# Editing a minibinder against a Knr4/Smi1-like protein

The target was a Knr4/Smi1-like domain-containing protein from Halomonadaceae.

Target sequence: MSTRITEEHRLALHQLVGPGAAEALADSGLPQPPGELEALPHDQGFVARTGAREYLVAHRLGWTPDVTMPPWCFERCDRLLRLQGKTWCEVMSELCSHDMRRMSPGDWFMGSVGGVDVWLYAMGGDGDGGVLIGCDPSLGDYLRRVLDAVIADRYQRFN

Starting binder: DERHARLTFRDDRNRRVSVRVRLVREDDDNRYRMYIRIRVDGGPEFSFDFRFTADDSNLTSPVLAIVLFAIRRVLRSS

Predicted starting complex, target first:
Amino acid sequence: MSTRITEEHRLALHQLVGPGAAEALADSGLPQPPGELEALPHDQGFVARTGAREYLVAHRLGWTPDVTMPPWCFERCDRLLRLQGKTWCEVMSELCSHDMRRMSPGDWFMGSVGGVDVWLYAMGGDGDGGVLIGCDPSLGDYLRRVLDAVIADRYQRFN
Amino acid sequence: DERHARLTFRDDRNRRVSVRVRLVREDDDNRYRMYIRIRVDGGPEFSFDFRFTADDSNLTSPVLAIVLFAIRRVLRSS
Repeated sequence: MSTRITEEHRLALHQLVGPGAAEALADSGLPQPPGELEALPHDQGFVARTGAREYLVAHRLGWTPDVTMPPWCFERCDRLLRLQGKTWCEVMSELCSHDMRRMSPGDWFMGSVGGVDVWLYAMGGDGDGGVLIGCDPSLGDYLRRVLDAVIADRYQRFN
Repeated sequence: DERHARLTFRDDRNRRVSVRVRLVREDDDNRYRMYIRIRVDGGPEFSFDFRFTADDSNLTSPVLAIVLFAIRRVLRSS
């Protein structure tokens, strides 16, 4: 399976912030990661705990809490890329100091890839695995080009 | 329908923080899109792109909450 990048278009992102955030997740049947900078999956995506009372809710069908303010809930328009395939860890090793081989499906990481601040959510499932990468929308095209370049260079070197 | 704001301040570590906000009313039902750009001293610029629903008569609370979230993100990363 060749390593490839695809765009993720069907995952809605909502940031939940403030008092009552954990209760709002529970009322919606969504998981509450126990530690900061941890994530837990649910049937339609995942929830990442981005701070003490801060959660990123990723959901394929769209989700909004059944609450009035607080907690605050707003949609994030992050650029979302999926890097998947047999050599995805090797591709990432050229751009990120964090060792992707240490990530298990469902793991959450925040750091830098090719000089771009990102969050990473390790994907399990079919085939060789991969990672969902989220970044600032204004840097999405640049990040895509950098990743494509590394993939192309590796293909030439090893084929 | 767009609104713009700028602010510059010093944080508790005396770093100069520059924030630019663009708030756009989308076409129905109290929907808004907010673009935020933040720079600390001469460092890289961080950009945010958020959407939310709010009552037209009470925009201050959600706008402030979102801007403060963005500032906290940048200061935590910087």

All structures and binding outcomes here came from computer prediction, and none was measured.

## Trial 1: F69I

In the starting design, the first incumbent, the binder's helix residue Phe69 lay against target Gln15, Val17, Glu54 and Phe74. For the F69I variant, predicted binding strength shrank drastically. No reliable bound arrangement emerged, perhaps because the smaller, branched isoleucine could not fill the space a flat ring had occupied.

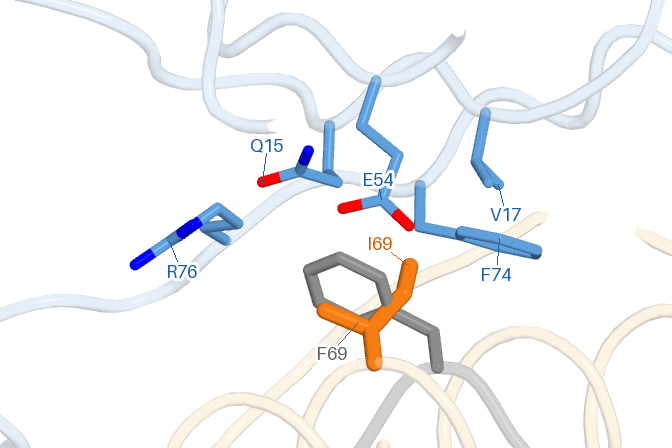
F69I near target Gln15, Val17, Glu54, Phe74 and Arg76, with the old side chain gray, the new one orange and target residues blue. Throughout, dashed lines are the polar contacts of just the one model drawn; the text goes by what most predictions agree on, which may be fewer bonds.

## Trial 2: F48Y/D49E/R51K/A65V

On the binder's fourth strand, Phe48 grazed target Asp136, while Asp49 and Arg51 made backbone hydrogen bonds with target Cys77 and Glu75, respectively. Helix residue Ala65 touched target Trp72.

With these edits, predicted binding was essentially unaffected, so the incumbent stayed. Glu49 reached target Pro137, Lys51 formed a salt bridge with target Glu75, and Val65 added target Val17, but binder Arg76 lost its salt bridge to target Glu54. Both backbone bonds survived, which probably helped these conservative swaps fit.

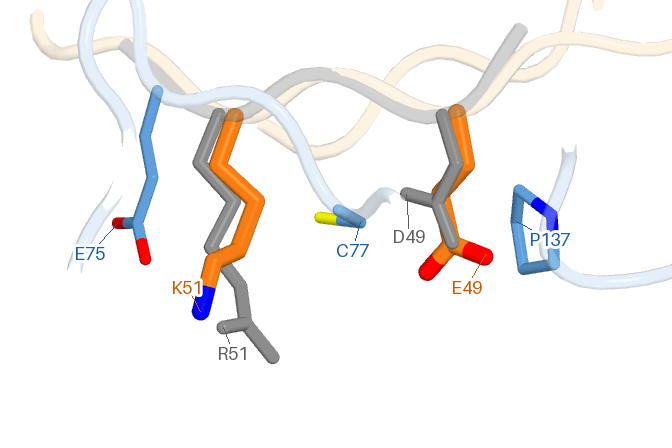
D49E and R51K beside target Glu75, Cys77 and Pro137.

## Trial 3: F50H

Binder Phe50, on the fourth strand, rested against target Phe74 and Arg76. From what the model said, F50H likely diminished binding severely. The complex could not be placed with confidence. Histidine is smaller and more polar, and it probably made a poor partner for the target's phenyl ring.

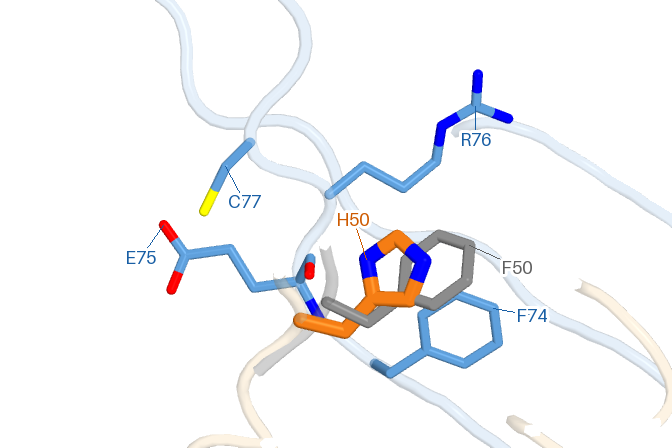
F50H beside target Phe74, Glu75, Arg76 and Cys77.

## Trial 4: R33Y/S47D/F50E/R51S

Binder Arg33, on the third strand, had no lasting target contact, and Ser47 brushed target Asp136 and Ser138. Phe50 met target Phe74 and Arg76, while Arg51 lay along target Glu75 and Cys77.

In this variant, the predicted bond with the target was far weaker than in the incumbent, with no trustworthy binding mode. A charge at hydrophobic position 50 was a plausible cause, though four simultaneous edits left the blame unsettled.

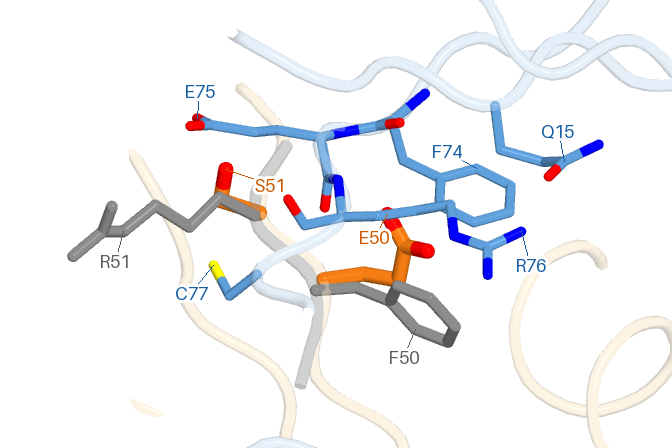
R51S and F50E, laid onto the incumbent's pose, near target Phe74, Glu75, Arg76 and Cys77.

## Trial 5: F69Y

This edit added a hydroxyl to binder Phe69, the ring touching target Gln15, Val17, Glu54 and Phe74. For the F69Y variant, computed binding strength fell sharply.

Tyr69 hydrogen-bonded to target Gln15 and Arg76 but left Glu54. Binder Arg51 also lost target Cys77, and binder Arg76 lost its hydrogen bond to the backbone of target Thr50. Accommodating the hydroxyl may have shifted the binder, costing more than the new bonds returned.

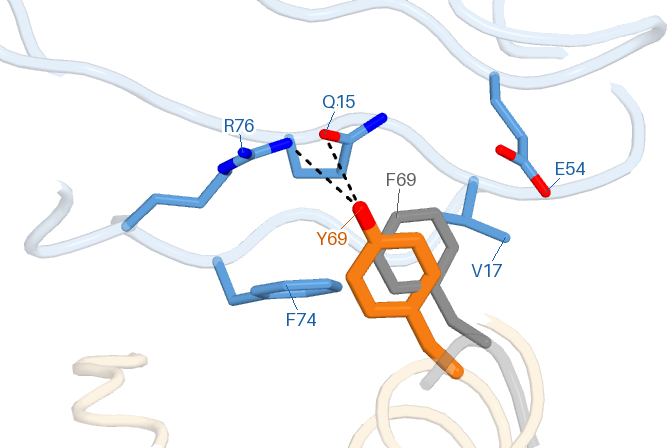
F69Y among target Gln15, Val17, Glu54, Phe74 and Arg76.

## Trial 6: S47P/I66A

Binder Ser47, on the fourth strand, only skimmed target Asp136 and Ser138, and helix residue Ile66 touched target Phe74. On the matter of S47P/I66A, predicted binding improved, and both edits entered the incumbent.

Pro47 settled against target Asp136 and Leu139. Ala66 still reached target Phe74, although binder Phe69 no longer did, and binder Asp49 now sat near the like-charged target Asp136. Proline's nonpolar ring may have suited the leucine, or alanine may have eased crowding, but neither edit was tested alone.

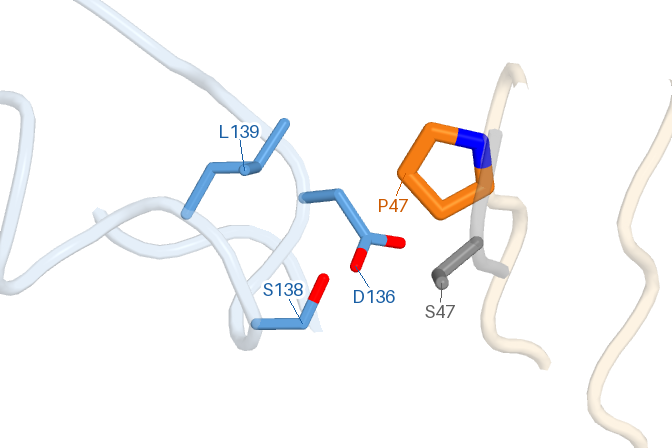
S47P beside target Asp136, Ser138 and Leu139.

## Trial 7: I36V/R73Q

Binder Ile36, on the third strand, made no consistent target contact. Helix residue Arg73 touched target Met110 and sat near the like-charged target Arg76. According to the model, I36V/R73Q likely weakened binding a great deal.

Gln73 exchanged those contacts for a hydrogen bond to target Glu54, and Val36 stayed clear of the target. The contacts did not explain so large a drop, and a disturbance within the binder's own fold remained possible.

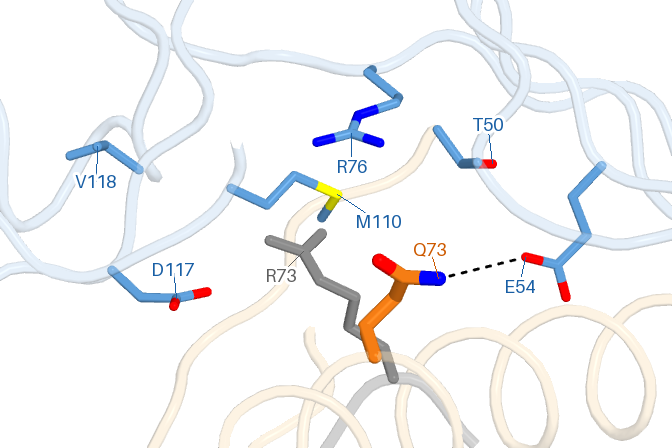
R73Q near target Thr50, Glu54, Arg76, Met110 and Asp117.

## Trial 8: R37T

Binder Arg37, on the third strand, had only a glancing contact with target Ser138. In the R37T variant, the modelled bond with the target was weaker than in the incumbent.

Thr37 made no stable contact, binder Pro47 lost target Leu139, and binder Asp49 was no longer close to target Asp136. The short, branched threonine may have altered how the neighboring strand sat against the target.

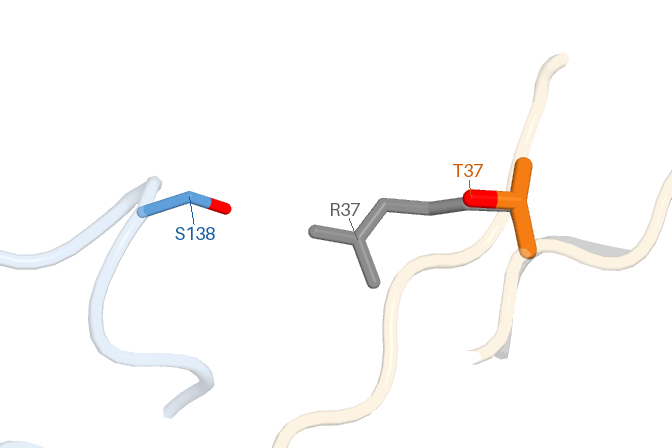
R37T near target Ser138.

## Trial 9: D49T

Binder Asp49 paired its backbone with target Cys77 and touched Pro137, but its negative charge lay near target Asp136. For the D49T variant, predicted binding strength grew, and Thr49 joined the incumbent.

Threonine kept the Cys77 and Pro137 contacts and hydrogen-bonded to target Asp136 through both backbone and side chain. Salt bridges also appeared from binder Arg51 to target Glu75 and from binder Arg73 to target Glu54. The likely explanation was that a repelling carboxylate had given way to a hydrogen-bond donor that also sits comfortably in strands.

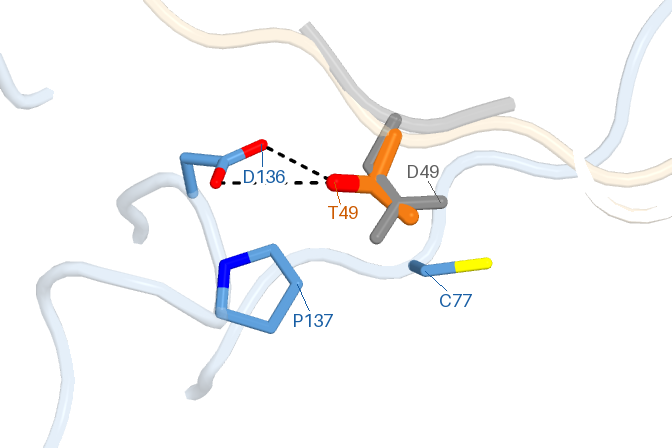
D49T beside target Cys77, Asp136 and Pro137.

## Trial 10: R37Q/F50Y

Binder Arg37 brushed target Asp136 and Ser138, while Phe50 lay against target Phe74 and Arg76. With R37Q/F50Y, computed binding was about the same, and the incumbent stood.

Gln37 had no persistent target contact, suggesting that arginine's light touch was dispensable. Tyr50 kept both partners, presumably because, unlike histidine, it retained the six-carbon ring.

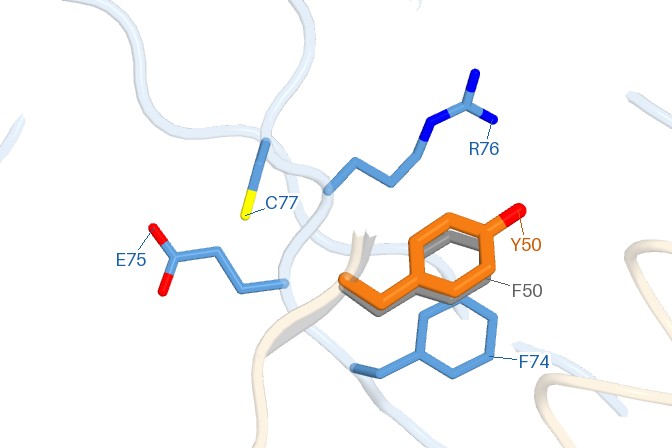
F50Y beside target Phe74, Glu75, Arg76 and Cys77.

## Trial 11: R31E/R37M/P47G/F48W

Binder Arg31, on the third strand, formed a salt bridge with target Glu75, and Pro47 rested on target Asp136 and Leu139. Arg37 grazed target Asp136 and Ser138, and Phe48 grazed Asp136. From what the model said, these edits likely had little net effect on binding, and none was kept.

Glu31 and Met37 made no lasting contacts, while Gly47 and Trp48 only skimmed the target. Binder Met34 and Pro62 gained contact with target Phe74, which may have offset the losses.

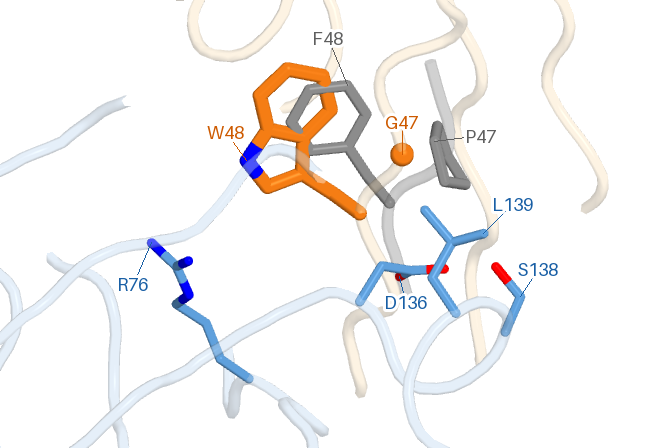
P47G and F48W near target Arg76, Asp136, Ser138 and Leu139.

## Trial 12: A65V/A66L/F69W/R76Q

Along the binder's helix, Ala65 touched target Trp72 and Phe74, Ala66 touched Phe74, and Phe69 met Gln15, Val17, Glu54 and Phe74. Binder Arg76 hydrogen-bonded to the backbone of target Thr50. In this variant, the predicted bond with the target was about as strong as in the incumbent, which stayed.

Val65 added target Val17, Leu66 kept Phe74, and Trp69 lost Phe74 but hydrogen-bonded to Glu54. Gln76 let go of the target. In this combination, position 69 apparently tolerated a larger ring whose NH could serve the nearby carboxylate.

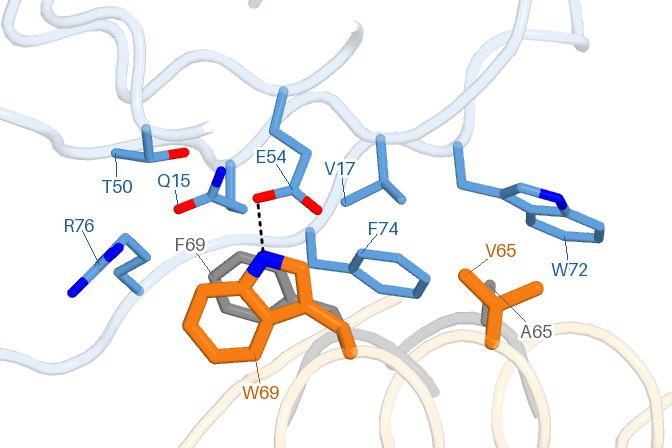
F69W and A65V near target Gln15, Val17, Glu54, Trp72 and Phe74.

## Trial 13: S77L

Binder Ser77, at the end of the helix, had no regular target contact. For the S77L variant, predicted binding strength persisted, leaving the incumbent in place. Leu77 reached target Asp117, but binder Arg73 lost its bonds to target Thr50 and Glu54, so gain and loss may have cancelled.

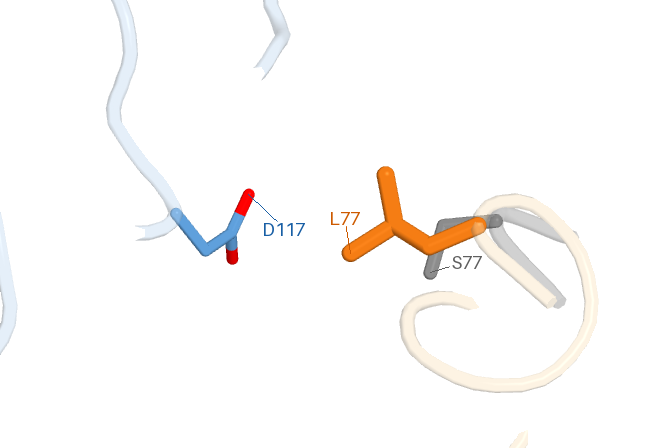
S77L beside target Asp117.

## Trial 14: Y35R/P47T/S61E/F69I

Binder Tyr35, on the third strand, made no sustained target contact. Pro47 touched target Asp136 and Leu139, helix residue Ser61 touched Trp72, and Phe69 met Gln15, Val17, Glu54 and Phe74. On the matter of these edits, predicted binding suffered badly.

Arg35 stayed off the target and Glu61 kept Trp72, but Thr47 lost Leu139 and Ile69 lost Glu54. Binder Thr49 lost its backbone bond to target Cys77, and binder Arg73 traded target Thr50 and Glu54 for Asp117, near the like-charged target Arg76. F69I was the leading suspect, given its earlier result alone.

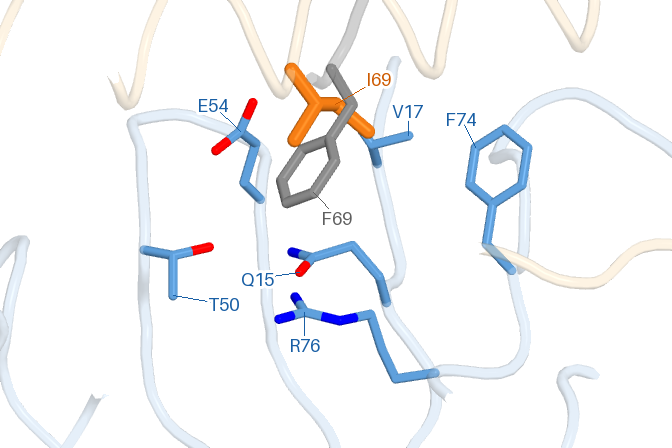
F69I among target Gln15, Val17, Glu54, Phe74 and Arg76.

## Trial 15: R33W/A65K

Binder Arg33 lightly touched target Cys77, and Ala65 sat against target Trp72 and Phe74. According to the model, R33W/A65K likely diminished binding.

Trp33 leaned on target Cys77, while binder Thr49 lost its packing there. Lys65 kept both aromatic partners. Either tryptophan's bulk or a charge on that hydrophobic patch could have been responsible.

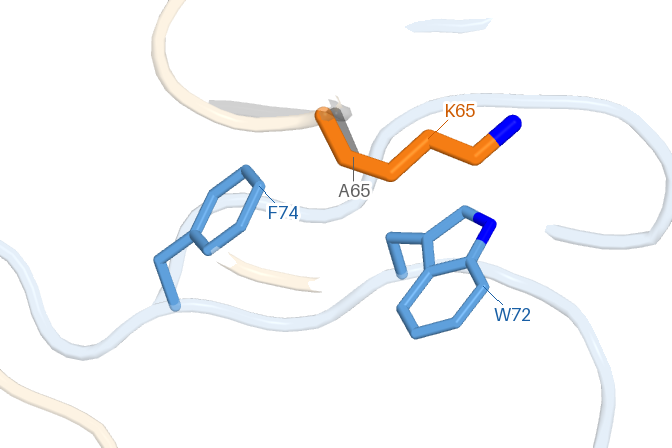
A65K beside target Trp72 and Phe74.

## Trial 16: F46H/F50M/P62A/S77L

On the binder's fourth strand, Phe46 touched target Asp117, and Phe50 touched target Phe74 and Arg76. In the helix, Pro62 skimmed target Trp72 and Phe74, while Ser77 had no lasting contact. In this variant, the predicted bond with the target was stronger than in the incumbent, so all four edits were carried forward.

His46 added a hydrogen bond to target Asp117, and Met50 kept both partners. Ala62 and the binder's loop residue Asn58 settled against target Trp72, while Leu77 brushed target Met110, Gly111 and Asp117. Binder Arg51 lost some packing against target Glu75. A donor facing aspartate and a closer fit at Trp72 were plausible reasons, but only S77L had been tried alone, without a predicted gain.

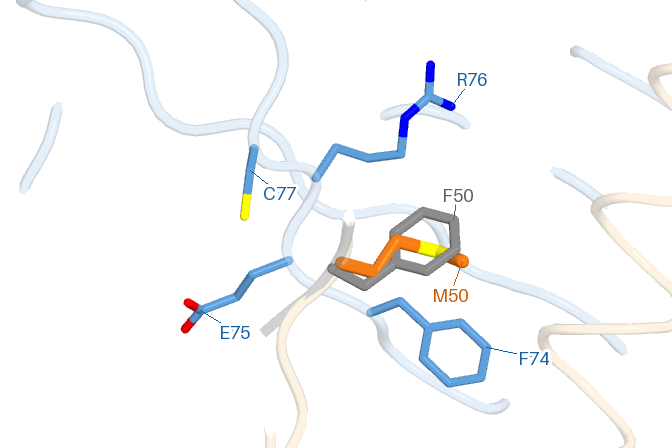
F50M beside target Phe74, Glu75, Arg76 and Cys77.

## Trial 17: R73Q/R76H

Binder Arg73 bonded to target Thr50 and Glu54, touched Met110 and lay near target Arg76. The binder's own Arg76 hydrogen-bonded to the backbone of target Thr50. For the R73Q/R76H variant, computed binding strength held roughly steady, and the incumbent remained.

Gln73 hydrogen-bonded to target Glu54 and the Thr50 backbone, and His76 rested on target Leu37. Neutral polar groups apparently sufficed here, so R73Q was not inherently harmful, despite trial 7.

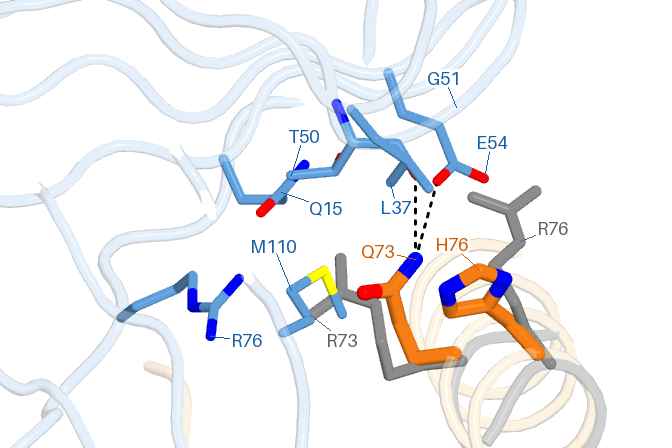
R73Q and R76H near target Leu37, Thr50, Glu54, Arg76 and Met110.

## Trial 18: R51Y/A65Y/A66K/F69D

Binder Arg51 held target Glu75 through a backbone bond and a salt bridge, and touched Cys77. Ala65 met target Trp72 and Phe74, Ala66 met Phe74, and Phe69 met Gln15, Val17 and Glu54.

With these edits, predicted binding suffered heavily, and no credible complex emerged. Putting charges on the helix's hydrophobic face, including Asp69 near target Glu54, was a likely cause, though no edit was isolated.

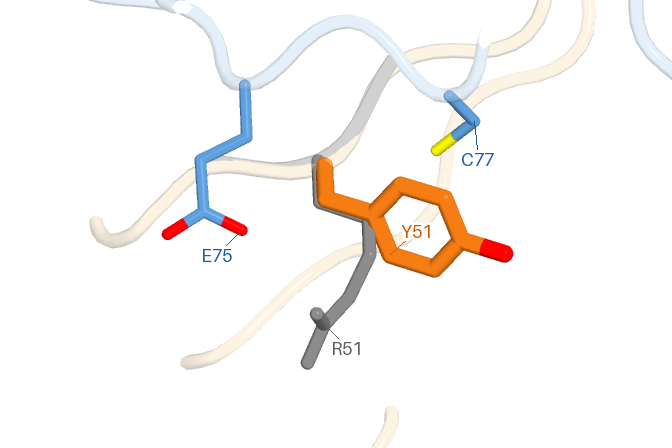
R51Y, laid onto the incumbent's pose, beside target Glu75 and Cys77.

## What this target wants from a binder

The best design came from trial 16 and carried F46H/S47P/D49T/F50M/P62A/I66A/S77L. It had a confidently modelled interface and was predicted to bind far better than the start.

Final binder: DERHARLTFRDDRNRRVSVRVRLVREDDDNRYRMYIRIRVDGGPEHPFTMRFTADDSNLTSAVLAAVLFAIRRVLRLS

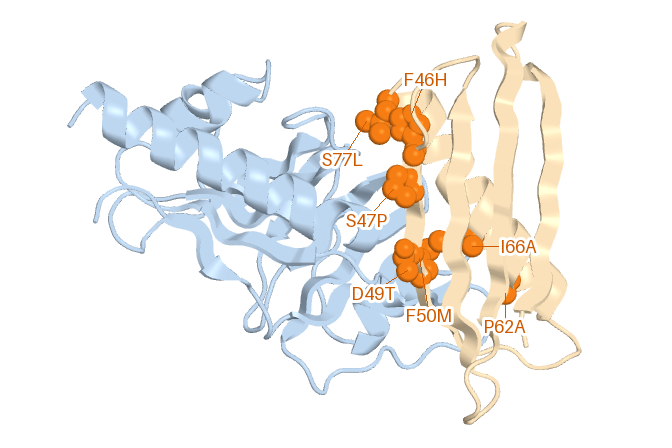
The whole final complex, with the target pale blue, the binder pale orange and side chains that differ from the start shown as orange spheres.

The predictions favored a binder strand pairing its backbone with target Cys77 and Glu75 through positions 49 and 51. Threonine at 49, facing target Asp136, was the best-supported gain. Arginine or lysine at 51 complemented target Glu75. His46 against target Asp117 and Pro47 against Leu139 looked useful, although both arrived with other edits.

They also favored hydrophobic cover for target Trp72 and Phe74, with phenylalanine, tyrosine or methionine at binder position 50, supported by Phe52. The helix contributed alanines at 62, 65 and 66, with valine at 65 and leucine at 66 tolerated in combination. Position 69, against target Gln15, Val17 and Glu54, preferred phenylalanine, with tryptophan tolerated in one combination. Binder arginines 72, 73 and 76 engaged target Glu54 and Thr50, though the last two seemed replaceable.

The predictions argued against histidine at binder position 50, isoleucine or tyrosine at 69, threonine at 37 and aspartate at 49. Charged side chains at 50, 65, 66 or 69 also looked risky, but were only tried alongside other edits.